# Designing a minibinder against a DUF424 family protein

The target is a DUF424 family protein from a Nitrososphaerales archaeon.

Target sequence: MRCKILSKVHVIVLSKSRFCVKLITSGDIRMANICDADLLNKTISEGNLVIHISPDYFGEEVVDLDEALKIVEETPILNLAGNNIVSKVIEAKYASPRAVREIGCVKFLMVFKFTHTKAQVKKRRRSAKHKEH

Starting minibinder: EYSESLEELLDELRELADTGKISPRAYDILYKFFTFFYLIFGSDSEDSEEFREIFRELLRIFLNYFQQ

Predicted starting complex, target first:
């Protein structure tokens, strides 16, 4: 089935976006699950794959784009669902477009900031860095 | 193949929790993370080797952060 965006392209686009966020912590690790607010409680399917965008996973707390992007910047583990949040994270260079999975016209993305010192502020992992070769 | 790699990852995770190397809370968070990741990215893919490599690397990274 072809994903169809039934949209009349408006000359003026309202840019206010809203997102659901669930922040999860355990010890020194923080995780944020974020979805486009209009996806919460929807069920997405493609073939036999069925995904419910549950408030148990993505939270019911609603934030605007600026707050969502601040959480994305500060959080080392991110689970993202929705075409808007995913596009913004790709634009900000936090992840590669190749890492995006699309299911039922909805984009999903997971971001991990552990492999380099990009998670700067936490200073969680200040291993002695030296050349190995 | 990649389903075997997921089972190995989850088995390692459970053993770490059972032996006290990670807390029960850390176990719960990581279990939900990896199972959700598998649901989204673990479909029948030609990239099953890449998928396994990602899971194993993530487990190694998480262990470095969750060690007590």
């Amino acid at each position: 089935m072809r994903c169809k965006i039934l949209s009349k392209v408006h000359v003026i686009v309202l840019s206010k976006s809203r997102f659901c966020v669930k922040l999860i912590t355990s010890g020194d690790i923080r995780m944020a699950n974020i979805c486009d607010a209009d996806l919460l409680n929807k069920t997405i399917s493609e073939g036999n794959l069925v995904i419910h965008i549950s408030p148990d996973y993505f939270g019911e707390e609603v934030v605007d784009l600026d707050e969502a992007l601040k959480i994305v910047e500060e959080t080392p583990i991110l689970n993202l669902a929705g075409n808007n949040i995913v596009s913004k994270v790709i634009e900000a260079k936090y992840a590669s477009p190749r890492a995006v999975r699309e299911i039922g016209c909805v984009k999903f993305l997971m971001v991990f900031k552990f492999t380099h010192t990009k998670a700067q502020v936490k200073k969680r992992r200040r291993s002695a860095k030296h050349k190995e070769h | 193949e990649y389903s075997e790699s997921l089972e190995e990852l989850l088995d390692e995770l459970r053993e770490l929790a059972d032996t006290g190397k990670i807390s029960p809370r850390a176990y719960d968070i990581l279990y939900k993370f990896f199972t959700f990741f598998y649901l989204i990215f673990g479909s029948d893919s030609e990239d099953s080797e890449e998928f396994r490599e990602i899971f194993r690397e993530l487990l190694r990274i998480f262990l470095n952060y969750f060690q007590q």

Nothing here was measured in a lab: the structures are computed, and each effect is called from how a structure prediction model scores the interface.

## K32H, L39M, I40V, I61E

What happens when four positions of the starting design change at once? On binder helix 2, K32 only grazes the target's Y57, L39 rests against L49 and I51, and I40 sits among I51, R101, I103 and F108, with a backbone hydrogen bond to R101. On helix 3, I61 meets F114. The mutations are K32H, L39M, I40V and I61E.

By the model, this candidate is about as likely to bind as its parent, so the starting design remains the best design so far. The binder shifts slightly. V40 keeps the backbone bond to R101, M39 keeps I51, and H32 gains a backbone bond to Y57, while E61 loses F114. L39M and I40V swap one greasy side chain for another, which may be why little changes there.

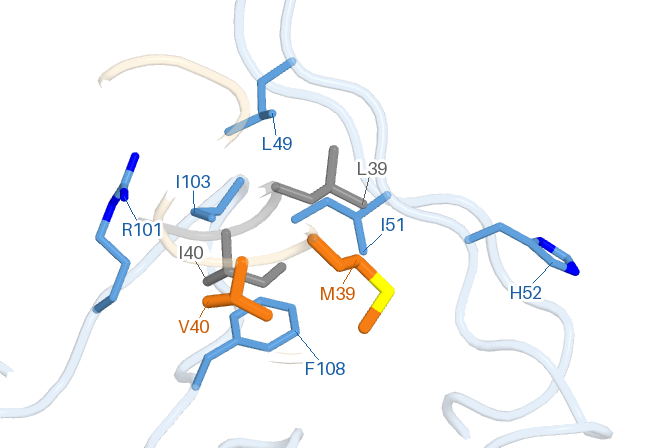
Close-up of I40V and L39M, with the old side chains in gray, the new ones in orange and the target's L49, I51, H52, R101, I103 and F108 in blue. Throughout, dashed lines are the polar contacts of just the one model drawn; only those that persist from model to model count as bonds in the text.

## E57D, Y65I

Does the far end of helix 3 need its aromatic ring? Y65 lies against the target's I29 and F114, while E57 has no steady partner. This candidate carries E57D and Y65I.

Predicted affinity stays level, and neither mutation is kept. I65 still reaches F114 but not the target's I29, and D57 now touches H116. Isoleucine is still greasy, so it can plausibly stand in for part of the ring's contact.

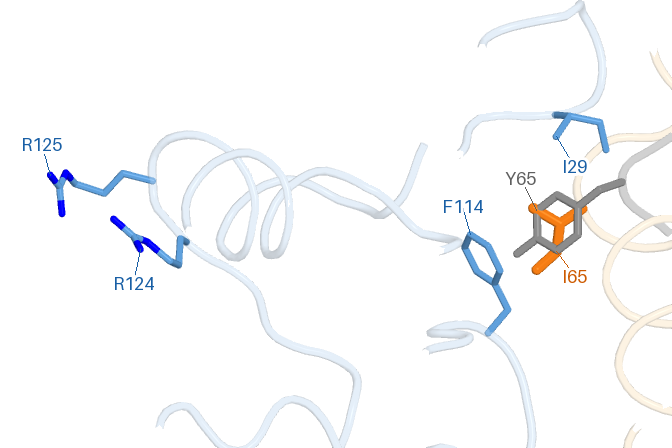
Close-up of Y65I, with the target's I29, F114, R124 and R125.

## K32L, E50I, F62L, N64D

What if a ring on helix 3 becomes a smaller greasy side chain, alongside three other changes? F62 presses on the target's I77 and F114. K32 and E50 make slight contact with Y57 and R98, and N64 has no steady contact. The mutations are K32L, E50I, F62L and N64D.

This candidate is predicted to impair binding, and the starting design stays in place. The model finds no placement it trusts, so there are no new contacts to read. Leucine offers less surface than phenylalanine, which may contribute, but the four changes cannot be separated.

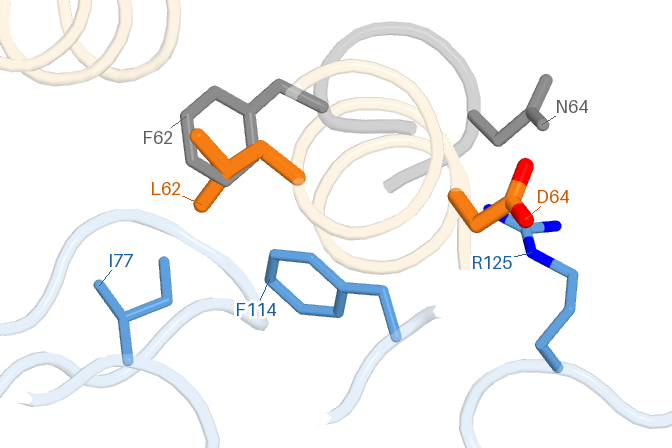
Close-up of F62L and N64D, with the variant laid onto the earlier design's pose and the target's I77, F114 and R125 shown.

## K32M, F66L

Can K32 give up its charge while F66 gives up its ring? K32 just reaches the target's Y57, and F66, near the binder's end, covers the target's I29. The candidate has K32M and F66L.

The modelled interaction is neither stronger nor weaker, so the best design so far is unchanged. M32 settles against M31 and Y57, while L66 keeps only a slight touch on D28. A plausible reading is that the greasy contact gained at 32 offsets the one lost at 66.

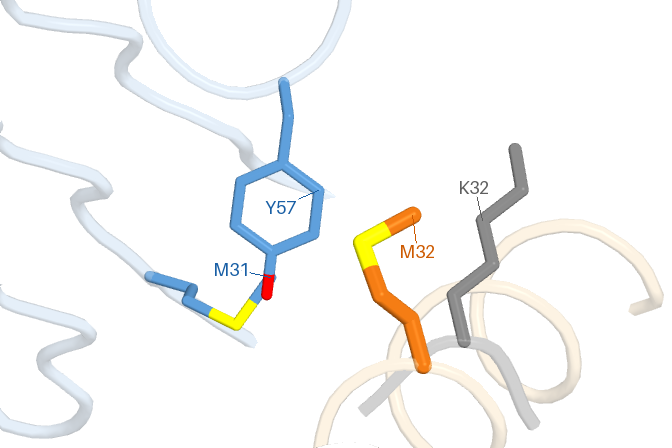
Close-up of K32M, with the target's M31 and Y57.

## F41Y, L58D

What does one added hydroxyl do on helix 2, paired with a new acid on helix 3? F41 lies against the target's R101, L109 and M110, and L58 against F112. The mutations are F41Y and L58D.

The model expects a large gain in affinity, and both mutations are carried forward in a new best design. Y41's side chain hydrogen-bonds to the backbone of A99 and M110 while still covering R101 and M110, and D58 stays beside F112. Tyrosine keeps the ring and adds a polar group, a likely advantage, though L58D was not tested separately.

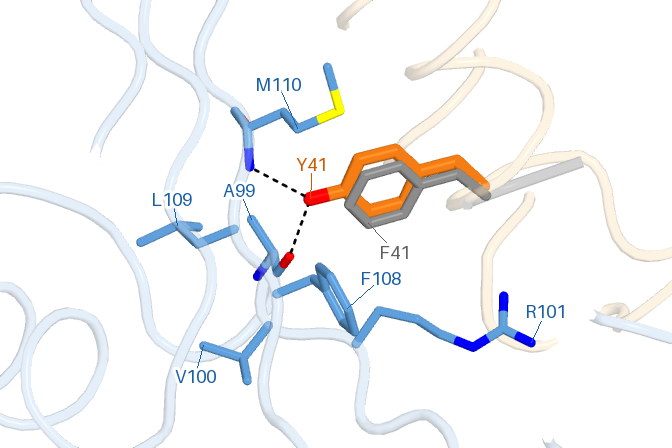
Close-up of F41Y, with the target's A99, V100, R101, F108, L109 and M110.

## F34M, F51L, D58G, Y65F

How much do three aromatic side chains and the new acid matter to this design? F34 and D58 both touch the target's F112, and F51 grazes A99. Y65 now hydrogen-bonds to D28 and H116 and lies against F114, H116 and K118. The mutations are F34M, F51L, D58G and Y65F.

The candidate is much less likely to bind, by the model, and is dropped. M34 loses F112, G58 barely reaches it, and F65 retains F114 alone. Phenylalanine has no hydroxyl, which fits the lost hydrogen bonds at 65, but the blame cannot be divided among the four.

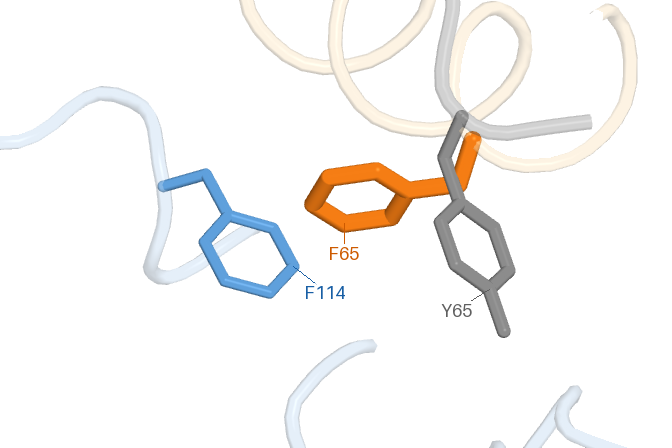
Close-up of Y65F, with the old binder laid onto the new pose and the target's F114 shown.

## F34V, L39A, I40S, F62I

Can the greasy face be trimmed at four places? F34 meets the target's F112. L39 covers L49 and I51. I40 touches R101, F108 and M110 and keeps its backbone bond to R101, while F62 reaches I29, F112 and F114. The candidate carries F34V, L39A, I40S and F62I.

A sharp drop in affinity is expected, and the best design so far stands. The model no longer settles on a trusted placement. All four replacements are smaller and I40S is also polar, so the lost greasy surface is a reasonable explanation for the set as a whole.

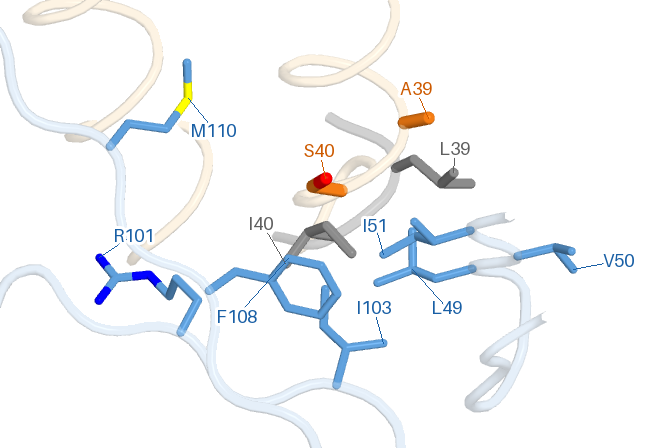
Close-up of I40S and L39A, with the target's L49, V50, I51, R101, I103, F108 and M110.

## I29Q, Y41W, S43Y, Y65F

Would a bigger ring at 41 serve as well as tyrosine? Y41 holds the backbone of A99 and M110. The binder's I29 sits on the target's I24 and M31, S43 brushes R101, and Y65 has its bonds to D28 and H116. The mutations are I29Q, Y41W, S43Y and Y65F.

The modelled interaction gets far weaker, so none of these is kept. Again no reliable placement emerges. I29Q puts a polar group where the neighbors are greasy, and Y41W and Y65F both remove a hydroxyl that was hydrogen-bonding. Any of these could contribute.

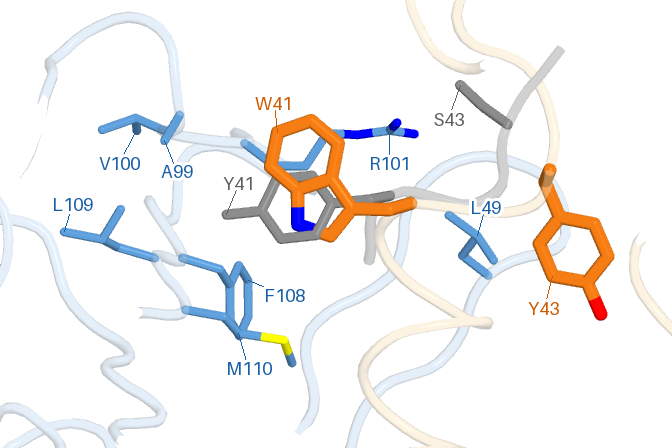
Close-up of Y41W and S43Y, with the target's L49, A99, V100, R101, F108, L109 and M110.

## F37I, F51E

What if two more rings go, one for a branched greasy side chain and one for an acid? F37 rests on the target's M110, and F51 makes slight contact with A99. The mutations are F37I and F51E.

This candidate is predicted to impair binding severely, and the best design so far is retained. The model gives no dependable pose. The modest contacts at these two positions don't explain so large a fall, and neither mutation was tried alone.

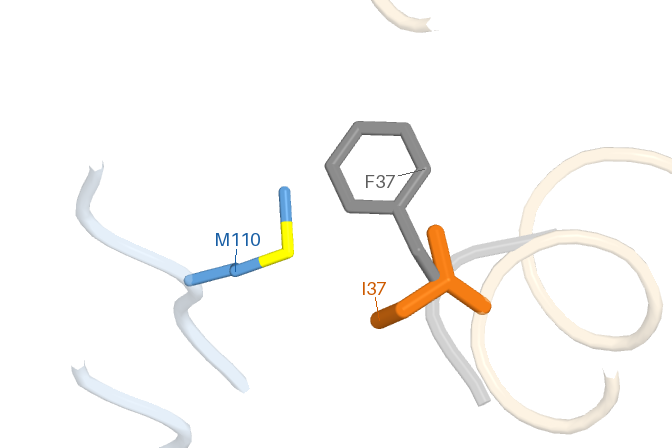
Close-up of F37I, with the target's M110.

## P24E, F36M, E57N, Y65K

Can flexible side chains replace the aromatics at 36 and 65? F36 lies among the target's I51, F58, F108 and M110. Y65 makes its two hydrogen bonds and touches F114, H116 and K118. P24 and E57 have no steady contact. The candidate has P24E, F36M, E57N and Y65K.

It is less likely to bind, by the model, and its parent is kept. M36 holds Y57 and M110, and K65 holds F114 alone. Lysine lacks the ring and brings a positive charge near the target's K118, a plausible handicap within this group.

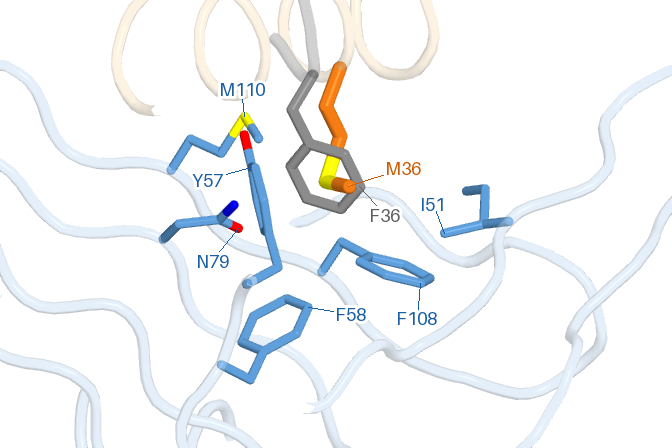
Close-up of F36M, with the target's I51, Y57, F58, N79, F108 and M110.

## R25E, A26F, I29A, F37V

Could the start of helix 2 use a large ring if nearby side chains shrink? R25 hydrogen-bonds through its side chain to the backbone of the target's T25 and touches S26. A26 barely meets S26 and the target's I29. The binder's I29 covers I24 and M31, and F37 covers M110. The mutations are R25E, A26F, I29A and F37V.

The model predicts much better binding, and all four join the new best design. F26 now spans the target's I24, T25, S26, I29, R30 and M31. A29 and V37 keep their predecessors' contacts, E25 touches I24, and L30 gains M31 and I77. The broad new aromatic contact is the likeliest contributor, though nothing isolates it.

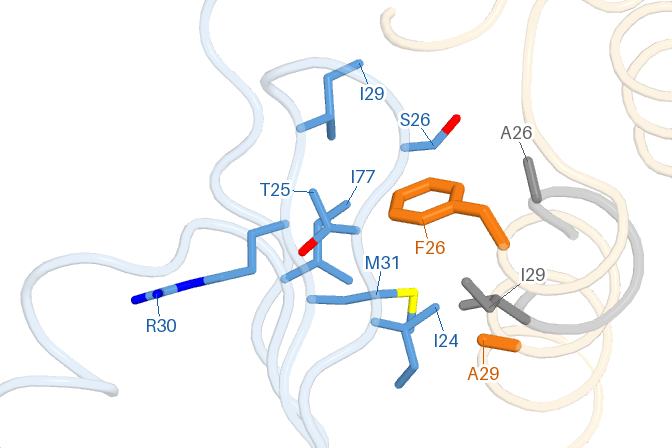
Close-up of A26F and I29A, with the target's I24, T25, S26, I29, R30, M31 and I77.

## L30F, Y65K

Does another ring on helix 2 help while lysine returns at 65? L30 touches the target's M31 and I77, and Y65 now touches I29, F114 and K118. The mutations are L30F and Y65K.

Affinity is expected to fall, so L30 and Y65 stay. F30 keeps both contacts and adds F112, whereas K65 keeps just F114. The lost ring and the added positive charge near K118 may outweigh the gain at 30.

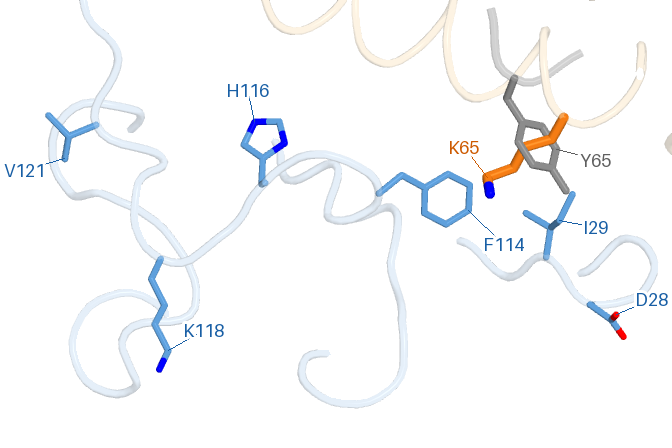
Close-up of Y65K, with the target's D28, I29, F114, H116, K118 and V121.

## D47Y, S48Q, N64E, Q67E

What follows when the acid facing the target's R101 becomes an aromatic? D47, on helix 3, forms a salt bridge with R101. S48 brushes R101, N64 brushes K122, and Q67 is free. The candidate carries D47Y, S48Q, N64E and Q67E.

Its modelled binding gets weaker, and the best design so far is unchanged. Y47 hydrogen-bonds to the backbone of V100 and still touches R101, but it has no negative charge to pair with the arginine. That loss is a likely factor, among four changes.

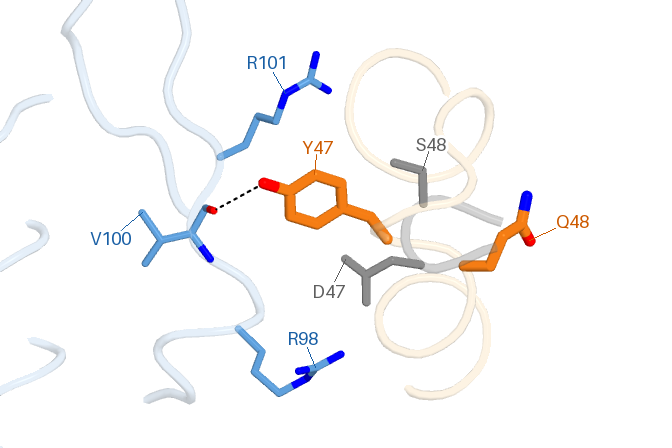
Close-up of D47Y and S48Q, with the target's R98, V100 and R101.

## K32E, L59I

Can position 32 carry the opposite charge? K32 covers the target's Y57 and has a backbone hydrogen bond to it, while L59 has no steady contact. The mutations are K32E and L59I.

The pair is predicted to reduce affinity, and neither is adopted. E32 still touches Y57 but the backbone bond is gone, and I59 gains F112. Since that bond doesn't come from the side chain, the contacts leave the cause uncertain.

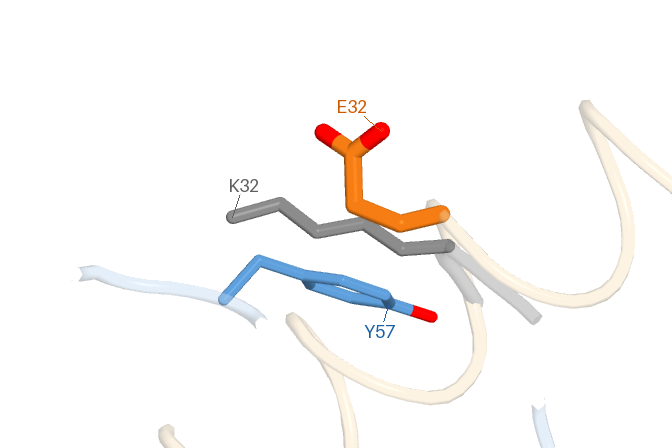
Close-up of K32E, with the target's Y57.

## I22V, S48D

Is a second acid useful near the target's R101? S48 only brushes R101, and I22 only brushes S26. The mutations are I22V and S48D.

The model sees no real difference, so the parent stays. D48 does form a salt bridge with R101, and V22 behaves like I22. Because D47 already pairs with that arginine, the second acid may be largely redundant.

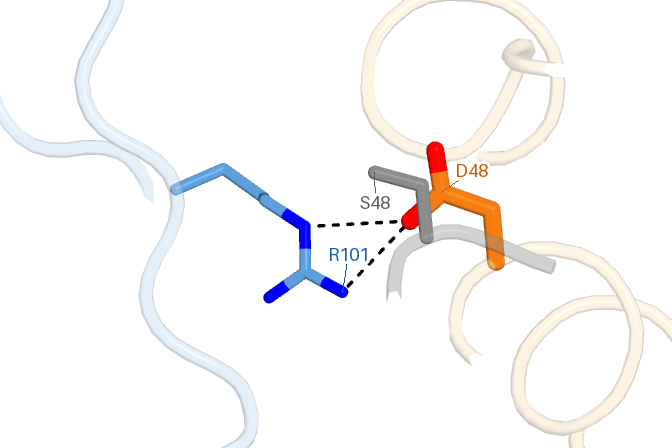
Close-up of S48D, with the target's R101.

## S48D, F51E

What if that acid comes with another in place of F51? S48 has its slight contact with R101, and F51 now rests on the target's R98 and A99. The mutations are S48D and F51E.

Predicted binding holds steady, and the best design so far keeps S48 and F51. D48 again pairs with R101, while E51 touches R98, A99 and R101 only lightly. The new charge pairing may compensate for the lost ring.

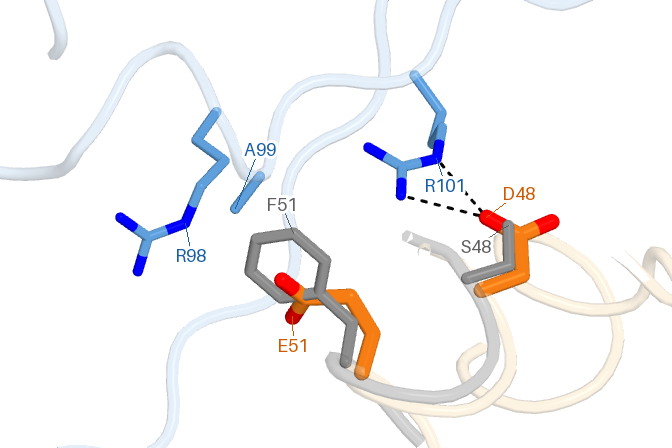
Close-up of F51E and S48D, with the target's R98, A99 and R101.

## E1Q, K21N, F33L, Y65N

Can the center of helix 2 do without its ring? F33 lies on the target's M31, I77, M110 and F112, and Y65 on I29, F114 and K118. E1 has no steady contact, and K21 grazes S26. The mutations are E1Q, K21N, F33L and Y65N.

The model expects much poorer binding, and the candidate is set aside. L33 trades I77 for N79, N65 merely grazes F114, and F55 and F62 both lose F112. Replacing two rings with smaller side chains, one of them polar, plausibly weakens the greasy contact.

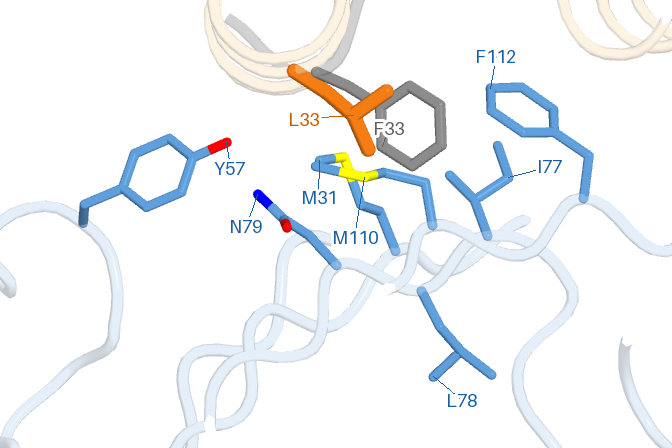
Close-up of F33L, with the target's M31, Y57, I77, L78, N79, M110 and F112.

## The best design overall

Which design finishes ahead? It is the one that gained R25E, A26F, I29A and F37V on top of F41Y and L58D. The model predicts far better binding for it than for the starting design.

Final sequence: EYSESLEELLDELRELADTGKISPEFYDALYKFFTFVYLIYGSDSEDSEEFREIFREDLRIFLNYFQQ

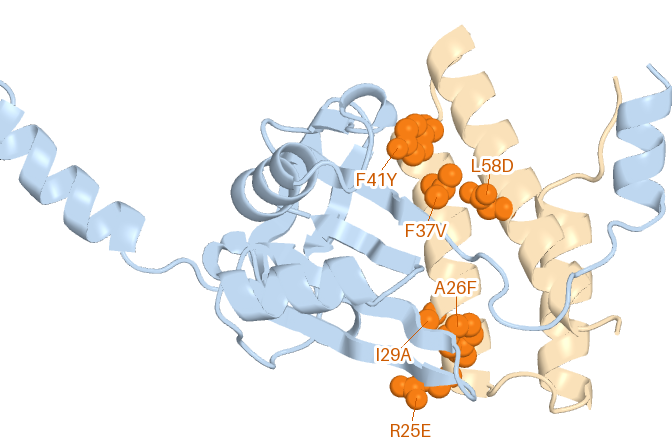
The whole final complex, with the target in pale blue, the binder in pale orange and the side chains that differ from the start as orange spheres.

## What this target wants from a binder

What do the predictions favor? Above all, a greasy, largely aromatic helix 2 against the target's strands. F26, F33, F34 and F36 carry much of that face, and every candidate that shrank one of the last three was predicted to do worse, always in company with other mutations. L39 and I40 accept similar greasy side chains but did poorly, as a pair within a larger set, as alanine and serine. Small greasy residues suit 29 and 37 in the final design, beside F26.

At 41, tyrosine is favored: a ring plus a hydroxyl that reaches the target's backbone. On helix 3, an acid at 47 suits R101, and a second at 48 adds no predicted benefit. F62 looks worth keeping, since leucine and isoleucine both appeared in losing sets. At 65, tyrosine is the safest choice. Isoleucine was tolerated in the starting design, but phenylalanine, lysine and asparagine all came with losses later.

What should be avoided? Polar or undersized side chains in the greasy center, and, more tentatively, an acid at 32. Position 51 remains open, because glutamate there accompanied both a severe loss and no change. Most mutations were tested in groups, so these are leanings of a model, still to be tested one at a time and in the lab.